# Substitutions in a nanobody against the toxin RelE

The target is the addiction module toxin RelE from Planctomycetota.

Target sequence: MAYRVEIDRQALKVMAGLPNKIQRQIAERIDSLADDPFPPDAEQIKGQVDIRRIRSGDYRIAYTIRKNILCVLVLRIGDRKDFYRYFDR

Starting nanobody, numbered sequentially along the chain: EVQLVESGGGLVQAGGSLRLSCAASGFTLRFVAMYWYRQAPGKEREWVAAISLAGKTYYADSVKGRFTISRDNSKNTVYLQMNSLKPEDTAVYYCNVGGLWDDNGPSDYWGQGTQVTVSS

A model of the two together, with the target as the first chain:
């Protein structure tokens, strides 16, 4: 395991409310970040330095990477509508 | 409120076994990575084992093959089964959740620790 994974409390709360299949799919995507936090489908969020986004079905996962301590922080999880509201303004 | 409570430590002779527990409250451990660390007197805290969000397990070389991390989501508890214990395993063992961040910044949560002493 190359990176330690940490998760924001609000992201954890969203995760806990999702159907079991979706939870498993998101958990597997997040686990892949621990091995390689730079997957080819990751995109930077407009106007947000050092925040990246990946997808799991209709859901988006925002995260940042603290390379100096080998840590991935999952900042937000949400569907398309709710996800980008956090980053407005 | 997030709390982690370790238990199961004690005195055991070399070659023996112990099972440590880490009971979590205030969050569901099913969706976070959980870690075991240990600290011997006069030494830096060192990583021992991890269980990932999807349940993949990782071990430090010094304990691989002897220790097993697991979790029971129904009890919101992480375990460390320690077999073939050696005197060098003597330490305070801590469980840790990958920091639960909020709008106020990072929050690392550690238990108070449980003492493991292995006599020769």
């Amino acid at each position: 395991m190359a990176y330690r994974v940490e998760i924001d409390r609000q992201a954890l709360k969203v995760m806990a409310g999702l159907p079991n299949k979706i939870q498993r799919q998101i958990a597997e995507r997040i686990d892949s970040l621990a091995d390689d936090p730079f997957p080819p489908d990751a995109e930077q969020i407009k106007g947000q330095v050092d925040i990246r986004r990946i997808r799991s079905g209709d859901y988006r996962i925002a995260y940042t990477i603290r390379k100096n301590i080998l840590c991935v922080l999952v900042l937000r999880i949400g569907d398309r509508k709710d996800f980008y509201r956090y980053f407005d303004r | 409120e997030v709390q982690l409570v370790e238990s199961g430590g004690g005195l055991v002779q070399a070659g023996g076994s112990l099972r440590l527990s880490c009971a979590a409250s205030g969050f569901t451990l099913r969706f976070v990575a959980m870690y075991w660390y240990r600290q011997a007197p006069g030494k830096e805290r060192e990583w021992v084992a991890a269980i990932s969000l999807a349940g993949k397990t990782y071990y430090a070389d010094s304990v691989k093959g002897r220790f097993t991390i697991s979790r029971d989501n129904s009890k919101n508890t992480v375990y460390l089964q320690m077999n073939s214990l050696k005197p060098e395993d003597t330490a305070v063992y801590y469980c840790n959740v990958g920091g639960l961040w909020d709008d106020n910044g990072p929050s690392d949560y550690w238990g108070q620790g449980t003492q493991v002493t292995v006599s020769s």

All structures here are predictions, and every gain, loss or tie in binding is computed rather than measured.

1. The first variant is Thr28Ser + Leu53Tyr + Gly98Asp. Thr28 in CDR1 grazes the target's Leu12, and Gly98 in CDR3 skims its Arg4–Ile7 strand. Leu53 in CDR2 rests against target Val5, Ala27 and Ile30, with a backbone hydrogen bond to Asp31. The combination scores far below the parent sequence and cannot be placed reliably on the target. Crowding at position 53 or 98 is plausible, but neither is tested alone.

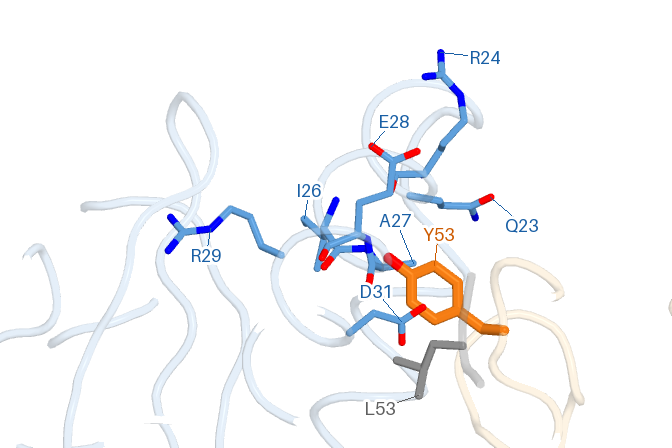
Leu53Tyr near target Ala27, Glu28 and Asp31, with the old side chain gray, the new one orange and target residues blue. Throughout, dashed lines are the polar contacts of just the one model drawn; the description keeps to bonds found in a majority of the models.

2. Gly26Ser + Tyr35Val alters two CDR1 positions. Gly26 only brushes target Arg9, whereas Tyr35 lies against target Met1 and Arg4 and hydrogen bonds to the Val5 backbone. This pair is computed to be strongly unfavorable, with no dependable binding pose. Valine has neither tyrosine's reach nor its hydroxyl, which makes position 35 the likelier cause.

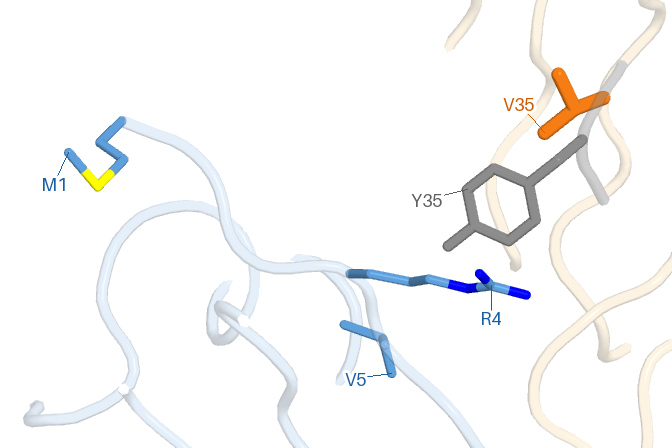
Tyr35Val with target Met1, Arg4 and Val5.

3. Asp102Phe replaces a CDR3 residue that has no steady contact with the target. The variant scores level with the parent sequence, which is retained. The new ring just reaches target Asp8, probably burying too little surface to matter.

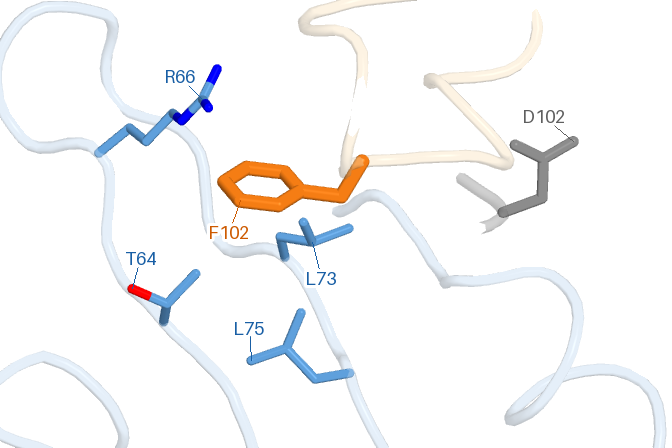
Asp102Phe with target Thr64, Arg66, Leu73 and Leu75.

4. Asp102Leu + Asp103Glu changes two CDR3 aspartates, neither of which consistently touches the target. The pair is computed to be neutral and is not adopted. Leu102 settles against target Arg9 while Glu103 stays free, so a new contact need not bring a predicted gain.

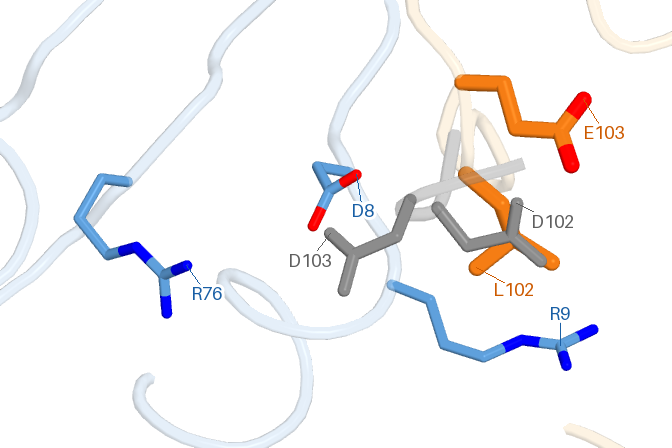
Asp102Leu + Asp103Glu with target Asp8, Arg9 and Arg76.

5. In Val32His + Asp103Arg, the CDR1 valine being replaced sits against target Leu12, and the aspartate has no regular partner. The result scores below the parent sequence, and its placement is uncertain. A polar imidazole may suit the leucine less well than valine does, although the charge reversal could also contribute.

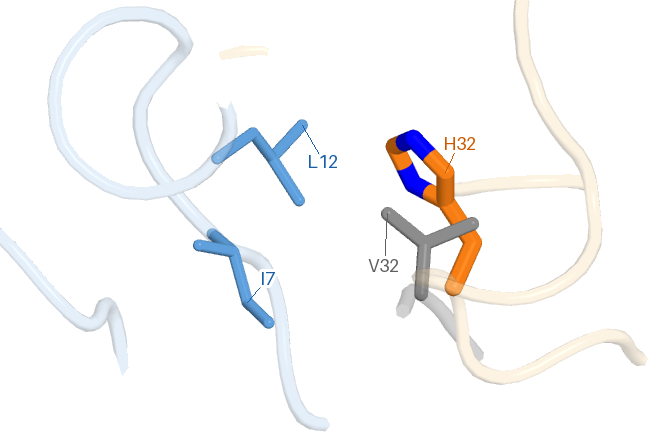
Val32His with target Ile7 and Leu12.

6. Asp108Thr removes a CDR3 negative charge that lies close to the target's likewise negative Glu6. Predicted binding is essentially unchanged, and the parent sequence stays. Thr108 makes no lasting contact, and the apparent repulsion seems to have cost little.

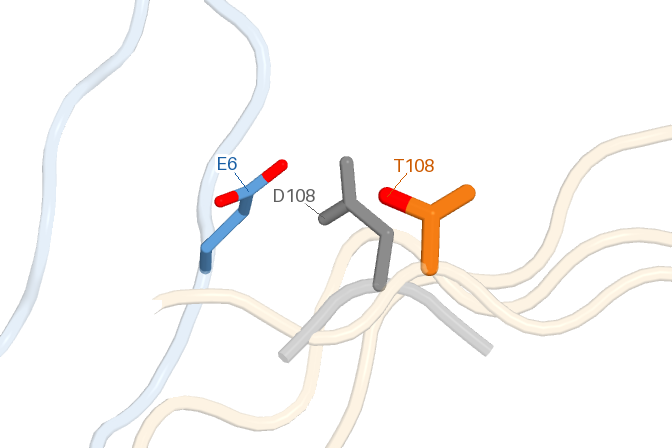
Asp108Thr with target Glu6.

7. Next comes Arg30Gln + Gly98Tyr. Arg30 in CDR1 hydrogen bonds to target Gln23, and Gly98 lies lightly along the target's strand. The variant scores far below the parent sequence, without a credible pose. An aromatic ring may not fit where glycine approaches the strand, though the change at position 30 confounds that reading.

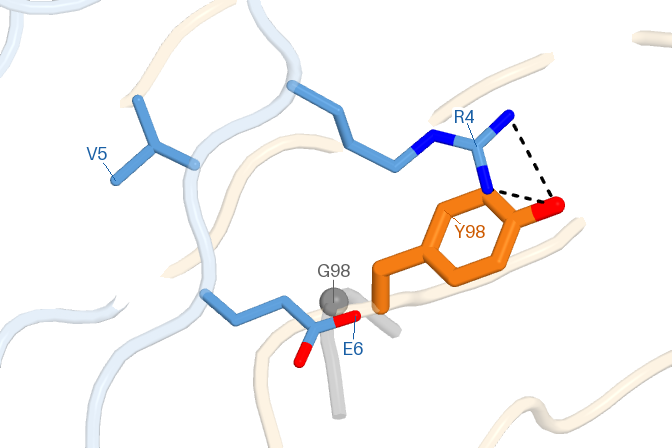
Gly98Tyr with target Arg4, Val5 and Glu6.

8. Val32Trp + Gly98Ile enlarges both the residue against target Leu12 and the glycine beside the target's strand. It is computed to be highly unfavorable, and no trustworthy complex emerges. Both new side chains are hydrophobic, but that is unlikely to help if there is no room for them.

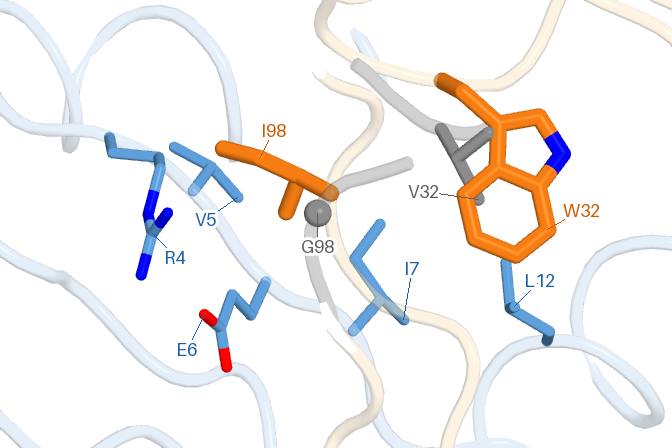
Val32Trp + Gly98Ile with target Arg4, Val5, Glu6, Ile7 and Leu12.

9. Ala50Met + Trp101Val spans CDR2 and CDR3. Ala50 has only a glancing contact with target Met1, while Trp101 hydrogen bonds to target Glu6 and leans on Asp8 and Leu73. The pair scores below the parent sequence and leaves the binding mode unresolved. Losing the broad indole and its hydrogen bond donor is one explanation, and crowding by methionine is another.

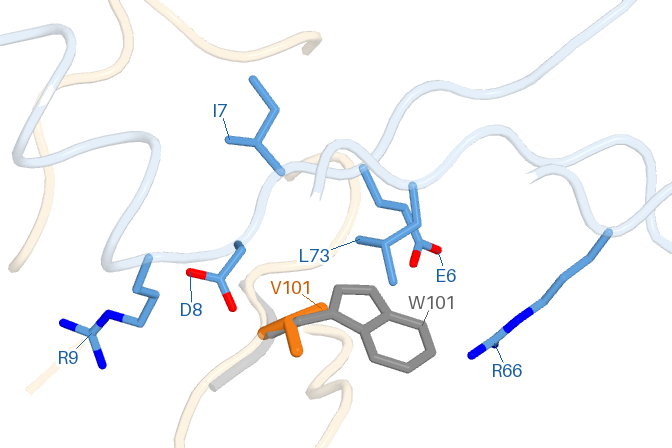
Trp101Val with target Glu6, Asp8 and Leu73.

10. Ala33Trp replaces a small CDR1 residue that only just reaches target Val5. The substitution is computed to be favorable, and the variant becomes the parent sequence. Trp33 lies against target Met1, Val5, Asp31 and Ala34 and hydrogen bonds to Asp31, which the binder's Ser52 now also presses against. The indole appears to fill vacant space between the target's strand and helix, covering nonpolar surface while offering its NH to a carboxylate.

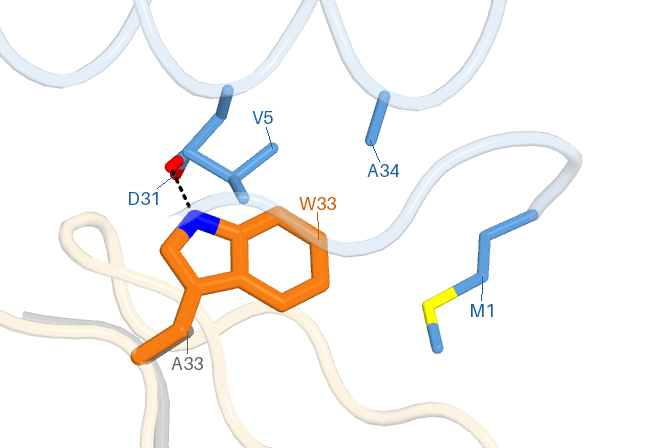
Ala33Trp with target Met1, Val5, Asp31 and Ala34.

11. Leu53Ile + Leu100Val exchanges two aliphatic residues. Leu53 now contacts target Ile7, Ala27 and Ile30 and keeps its backbone bond to Asp31. Leu100 in CDR3 grazes target Ile7, Arg9 and Leu12. This variant scores far above the parent sequence and takes its place. Ile53 retains the Ala27, Ile30 and Asp31 contacts. Val100 forms backbone-to-backbone hydrogen bonds with target Ile7 and Arg9 and rests on Leu73, which the binder's Trp101 leaves. The binder also gains backbone bonds from Gly98 to target Ile7 and from Val97 to target Arg4, and its Tyr58 hydrogen bonds to target Asp35. Valine favors extended backbones and may help CDR3 pair with the target's strand, but the credit cannot be divided between the substitutions.

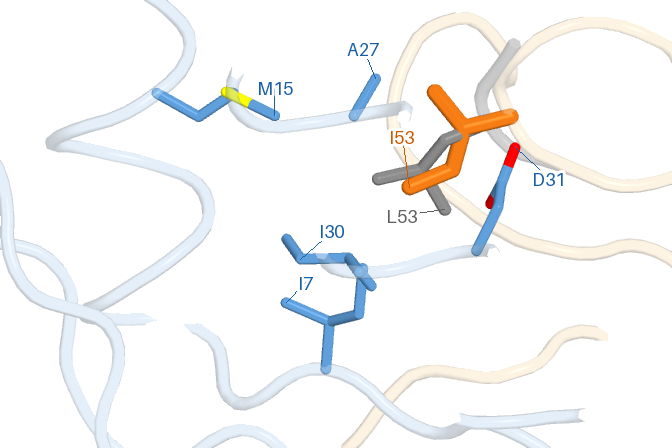
Leu53Ile with target Ile7, Ala27, Ile30 and Asp31.

12. Tyr35Met + Trp101Val removes two aromatics. Tyr35 contacts target Arg4 and bonds to the Val5 backbone, and Trp101 now lies on target Arg9 and Leu12. Computed to be strongly unfavorable, the variant has no convincing pose. Neither replacement supplies a flat ring or a comparable hydrogen bond donor, so either could be responsible.

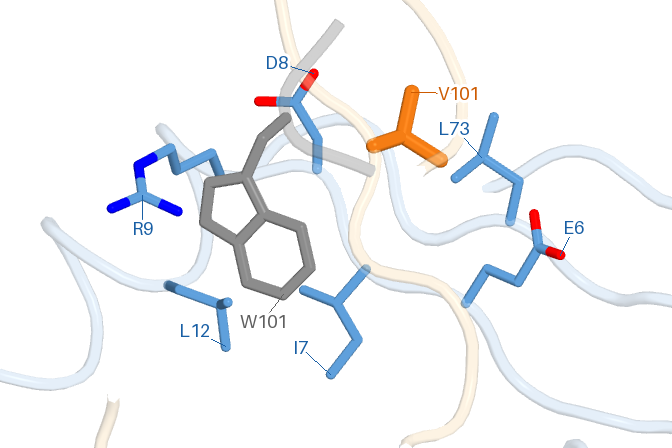
Trp101Val with target Arg9, Leu12 and Leu73.

13. Tyr35Asn changes only the tyrosine that meets target Arg4 and Val5. It scores far below the parent sequence. The pose shifts, and Asn35 scarcely reaches Arg4. Binder Trp33 loses its hold on target Asp31, and framework Tyr37 loses its hydrogen bond to target Arg4. New contacts from binder Ala54 and Gly99 do not compensate. Asparagine is probably too short to do the tyrosine's job.

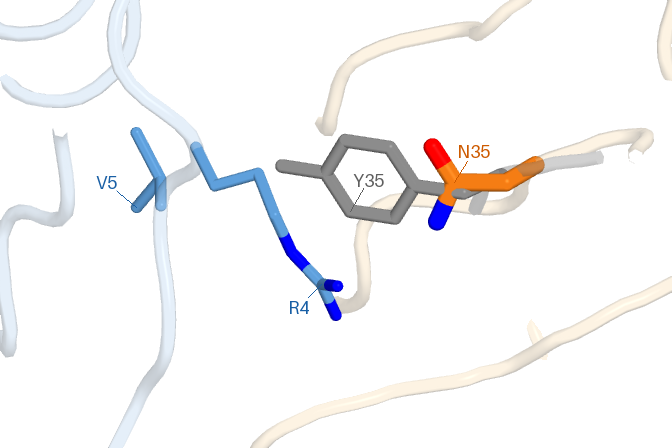
Tyr35Asn with target Arg4 and Val5.

14. Tyr35Trp + Ala54Pro + Tyr58Ala alters three hydrogen bonding positions: Tyr35 bonds to target Val5, the Ala54 backbone in CDR2 to target Asp31, and Tyr58, also in CDR2, to target Asp35. The set is computed to be very unfavorable, and its pose is unreliable. All three are suspects, since tryptophan has a different shape, proline lacks a backbone NH, and alanine has no hydroxyl.

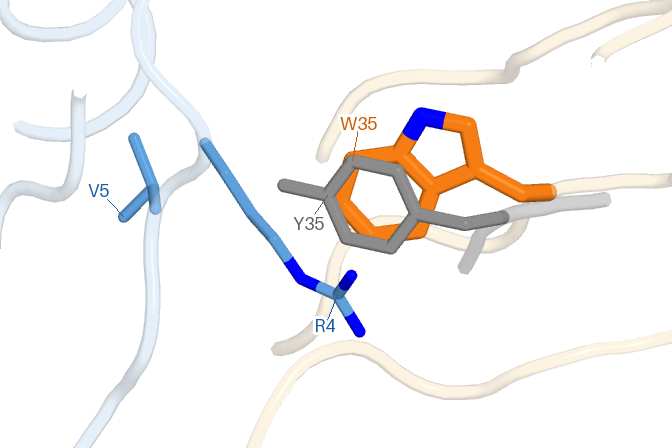
Tyr35Trp with target Arg4 and Val5.

15. Tyr35Gln puts a flexible amide in place of the ring that contacts target Arg4 and bonds to Val5. This variant falls far below the parent sequence and yields no well-defined complex. Glutamine is longer than asparagine and can donate hydrogen bonds, so the site appears to need tyrosine's particular pairing of a flat ring with a terminal hydroxyl.

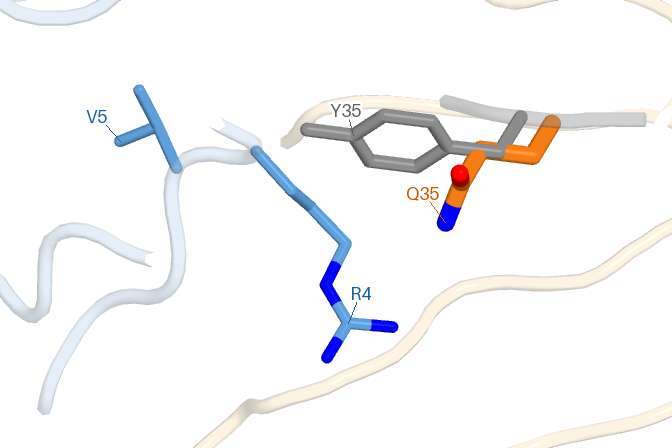
Tyr35Gln with target Arg4 and Val5.

16. Tyr58Trp enlarges the residue that hydrogen bonds to target Asp35. The substitution is computed to be strongly unfavorable. Trp58 keeps that bond and adds contacts with target Met1, Asp31 and Ala34. However, binder Trp33 loses its hydrogen bond to Asp31, Ser52 no longer presses on that residue, and Val32 leaves target Leu12. The larger ring may compete with Trp33 for the same patch, disturbing more than it adds.

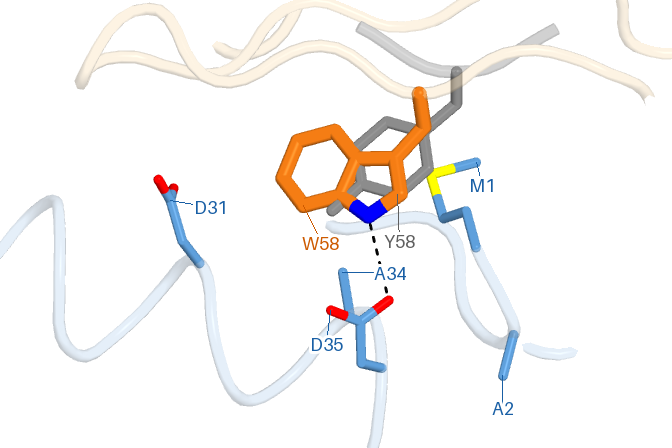
Tyr58Trp with target Met1, Asp31, Ala34 and Asp35.

17. Arg30Lys + Ser52Ala + Ala54Leu involves CDR1 and CDR2. Arg30 hydrogen bonds to target Gln23, Ser52 both touches and hydrogen bonds to target Asp31, and Ala54 bonds to Asp31 through its backbone. The combination scores above the parent sequence and is carried forward. Lys30 only brushes target Asn20 and Gln23, and Ala52 still touches Asp31. Leu54 keeps the backbone bond and spreads over target Arg24, Ala27 and Glu28, while binder Tyr58 settles against target Asp35. Leucine covering the nonpolar parts of these helix residues may outweigh the two lost hydrogen bonds, though it is not tested alone.

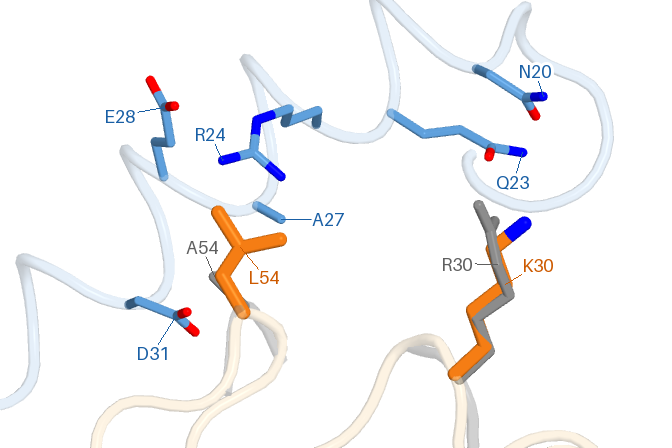
Arg30Lys + Ala54Leu with target Asn20, Gln23, Arg24, Ala27, Glu28 and Asp31.

18. Consider Lys30Asn + Phe31Tyr + Gly98Asn. Lys30 is lightly engaged with target Asn20 and Gln23, Phe31 in CDR1 nestles against target Met15, Ala16 and Gln23, and Gly98 pairs with the target's Ile7 backbone. The variant scores far below the parent sequence. Asn30 has no steady partner, while Tyr31 keeps the ring contacts and adds a hydrogen bond to Gln23. Asn98 touches target Glu6, but the backbone bonds from binder positions 97 and 98 disappear. A side chain at 98 may disrupt strand pairing, which would fit the earlier variants there.

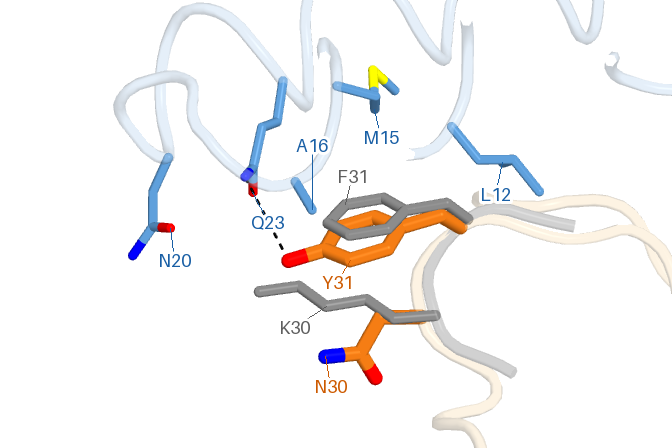
Lys30Asn + Phe31Tyr with target Met15, Ala16, Asn20 and Gln23.

19. Leu54Ser + Gly99Ser replaces the leucine covering target Arg24, Ala27 and Glu28 and a CDR3 glycine that skims target Glu6 and Ile7. The pair is computed to be unfavorable. Ser54 adds a side-chain hydrogen bond to target Asp31 and Ser99 bonds to the target's Ile7 backbone, but the leucine's packing is gone. Binder Ile53 and Tyr58 also lose packing, while several binder aromatics gain contact with target Met1. Small polar groups seem a poor exchange for helix coverage, although Ser99 may share the blame.

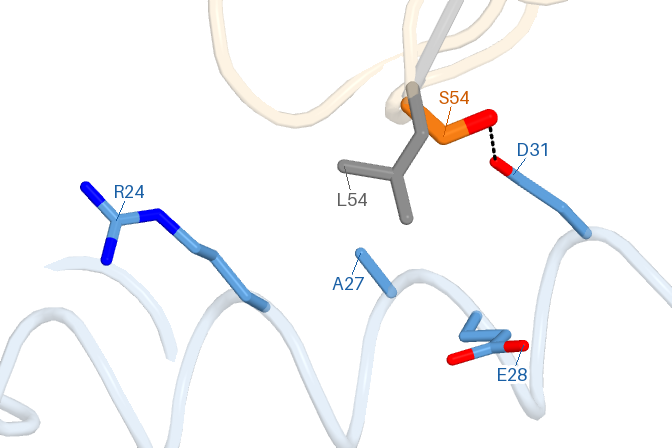
Leu54Ser with target Arg24, Ala27, Glu28 and Asp31.

The best design is variant 17, which carries Arg30Lys + Ala33Trp + Ser52Ala + Leu53Ile + Ala54Leu + Leu100Val. It scores far above the starting nanobody, and its interface is predicted with confidence.

Final sequence: EVQLVESGGGLVQAGGSLRLSCAASGFTLKFVWMYWYRQAPGKEREWVAAIAILGKTYYADSVKGRFTISRDNSKNTVYLQMNSLKPEDTAVYYCNVGGVWDDNGPSDYWGQGTQVTVSS

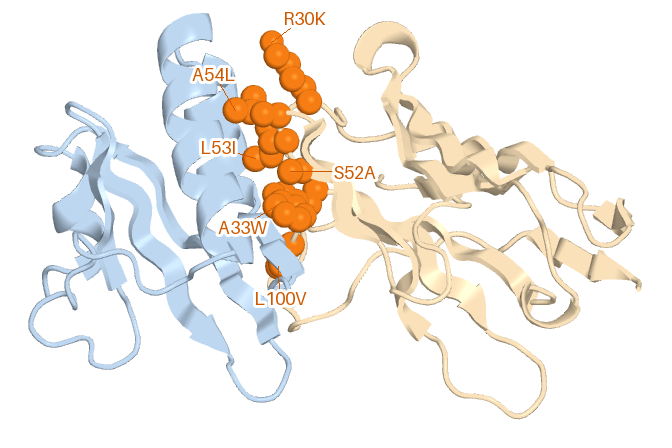
The final complex, with the target pale blue, the binder pale orange and side chains that differ from the start as orange spheres.

Along the target's Arg4–Arg9 stretch, the predictions favor backbone hydrogen bonds from binder Val97, Gly98 and Val100, with glycine left in place at 98. They strongly favor binder Tyr35, which meets target Arg4 and Val5, while binder Tyr37 and Asn96 supply further hydrogen bonds to Arg4. Binder Phe31, Val32 and Trp101 provide nonpolar cover around target Arg9, Leu12, Met15 and Ala16.

On the target's Arg24–Asp35 helix, the predictions favor tryptophan at binder position 33 and aliphatic side chains at 53 and 54, all three hydrogen bonding to Asp31 through a ring NH or the backbone. Binder Tyr58 hydrogen bonds to target Asp35, and binder Lys56 forms a salt bridge with it.

The predictions argue against replacing binder Tyr35 or enlarging Tyr58 to tryptophan. Less certainly, because other substitutions came along, they disfavor adding a side chain at 98, enlarging Val32, or shrinking Leu54 or Trp101. The changes at 102 and 108, and the conservative one at 103, offer no predicted gain. Extra contacts appear to help most when they fill open space and leave the strand pairing and the Trp33 bond to target Asp31 intact.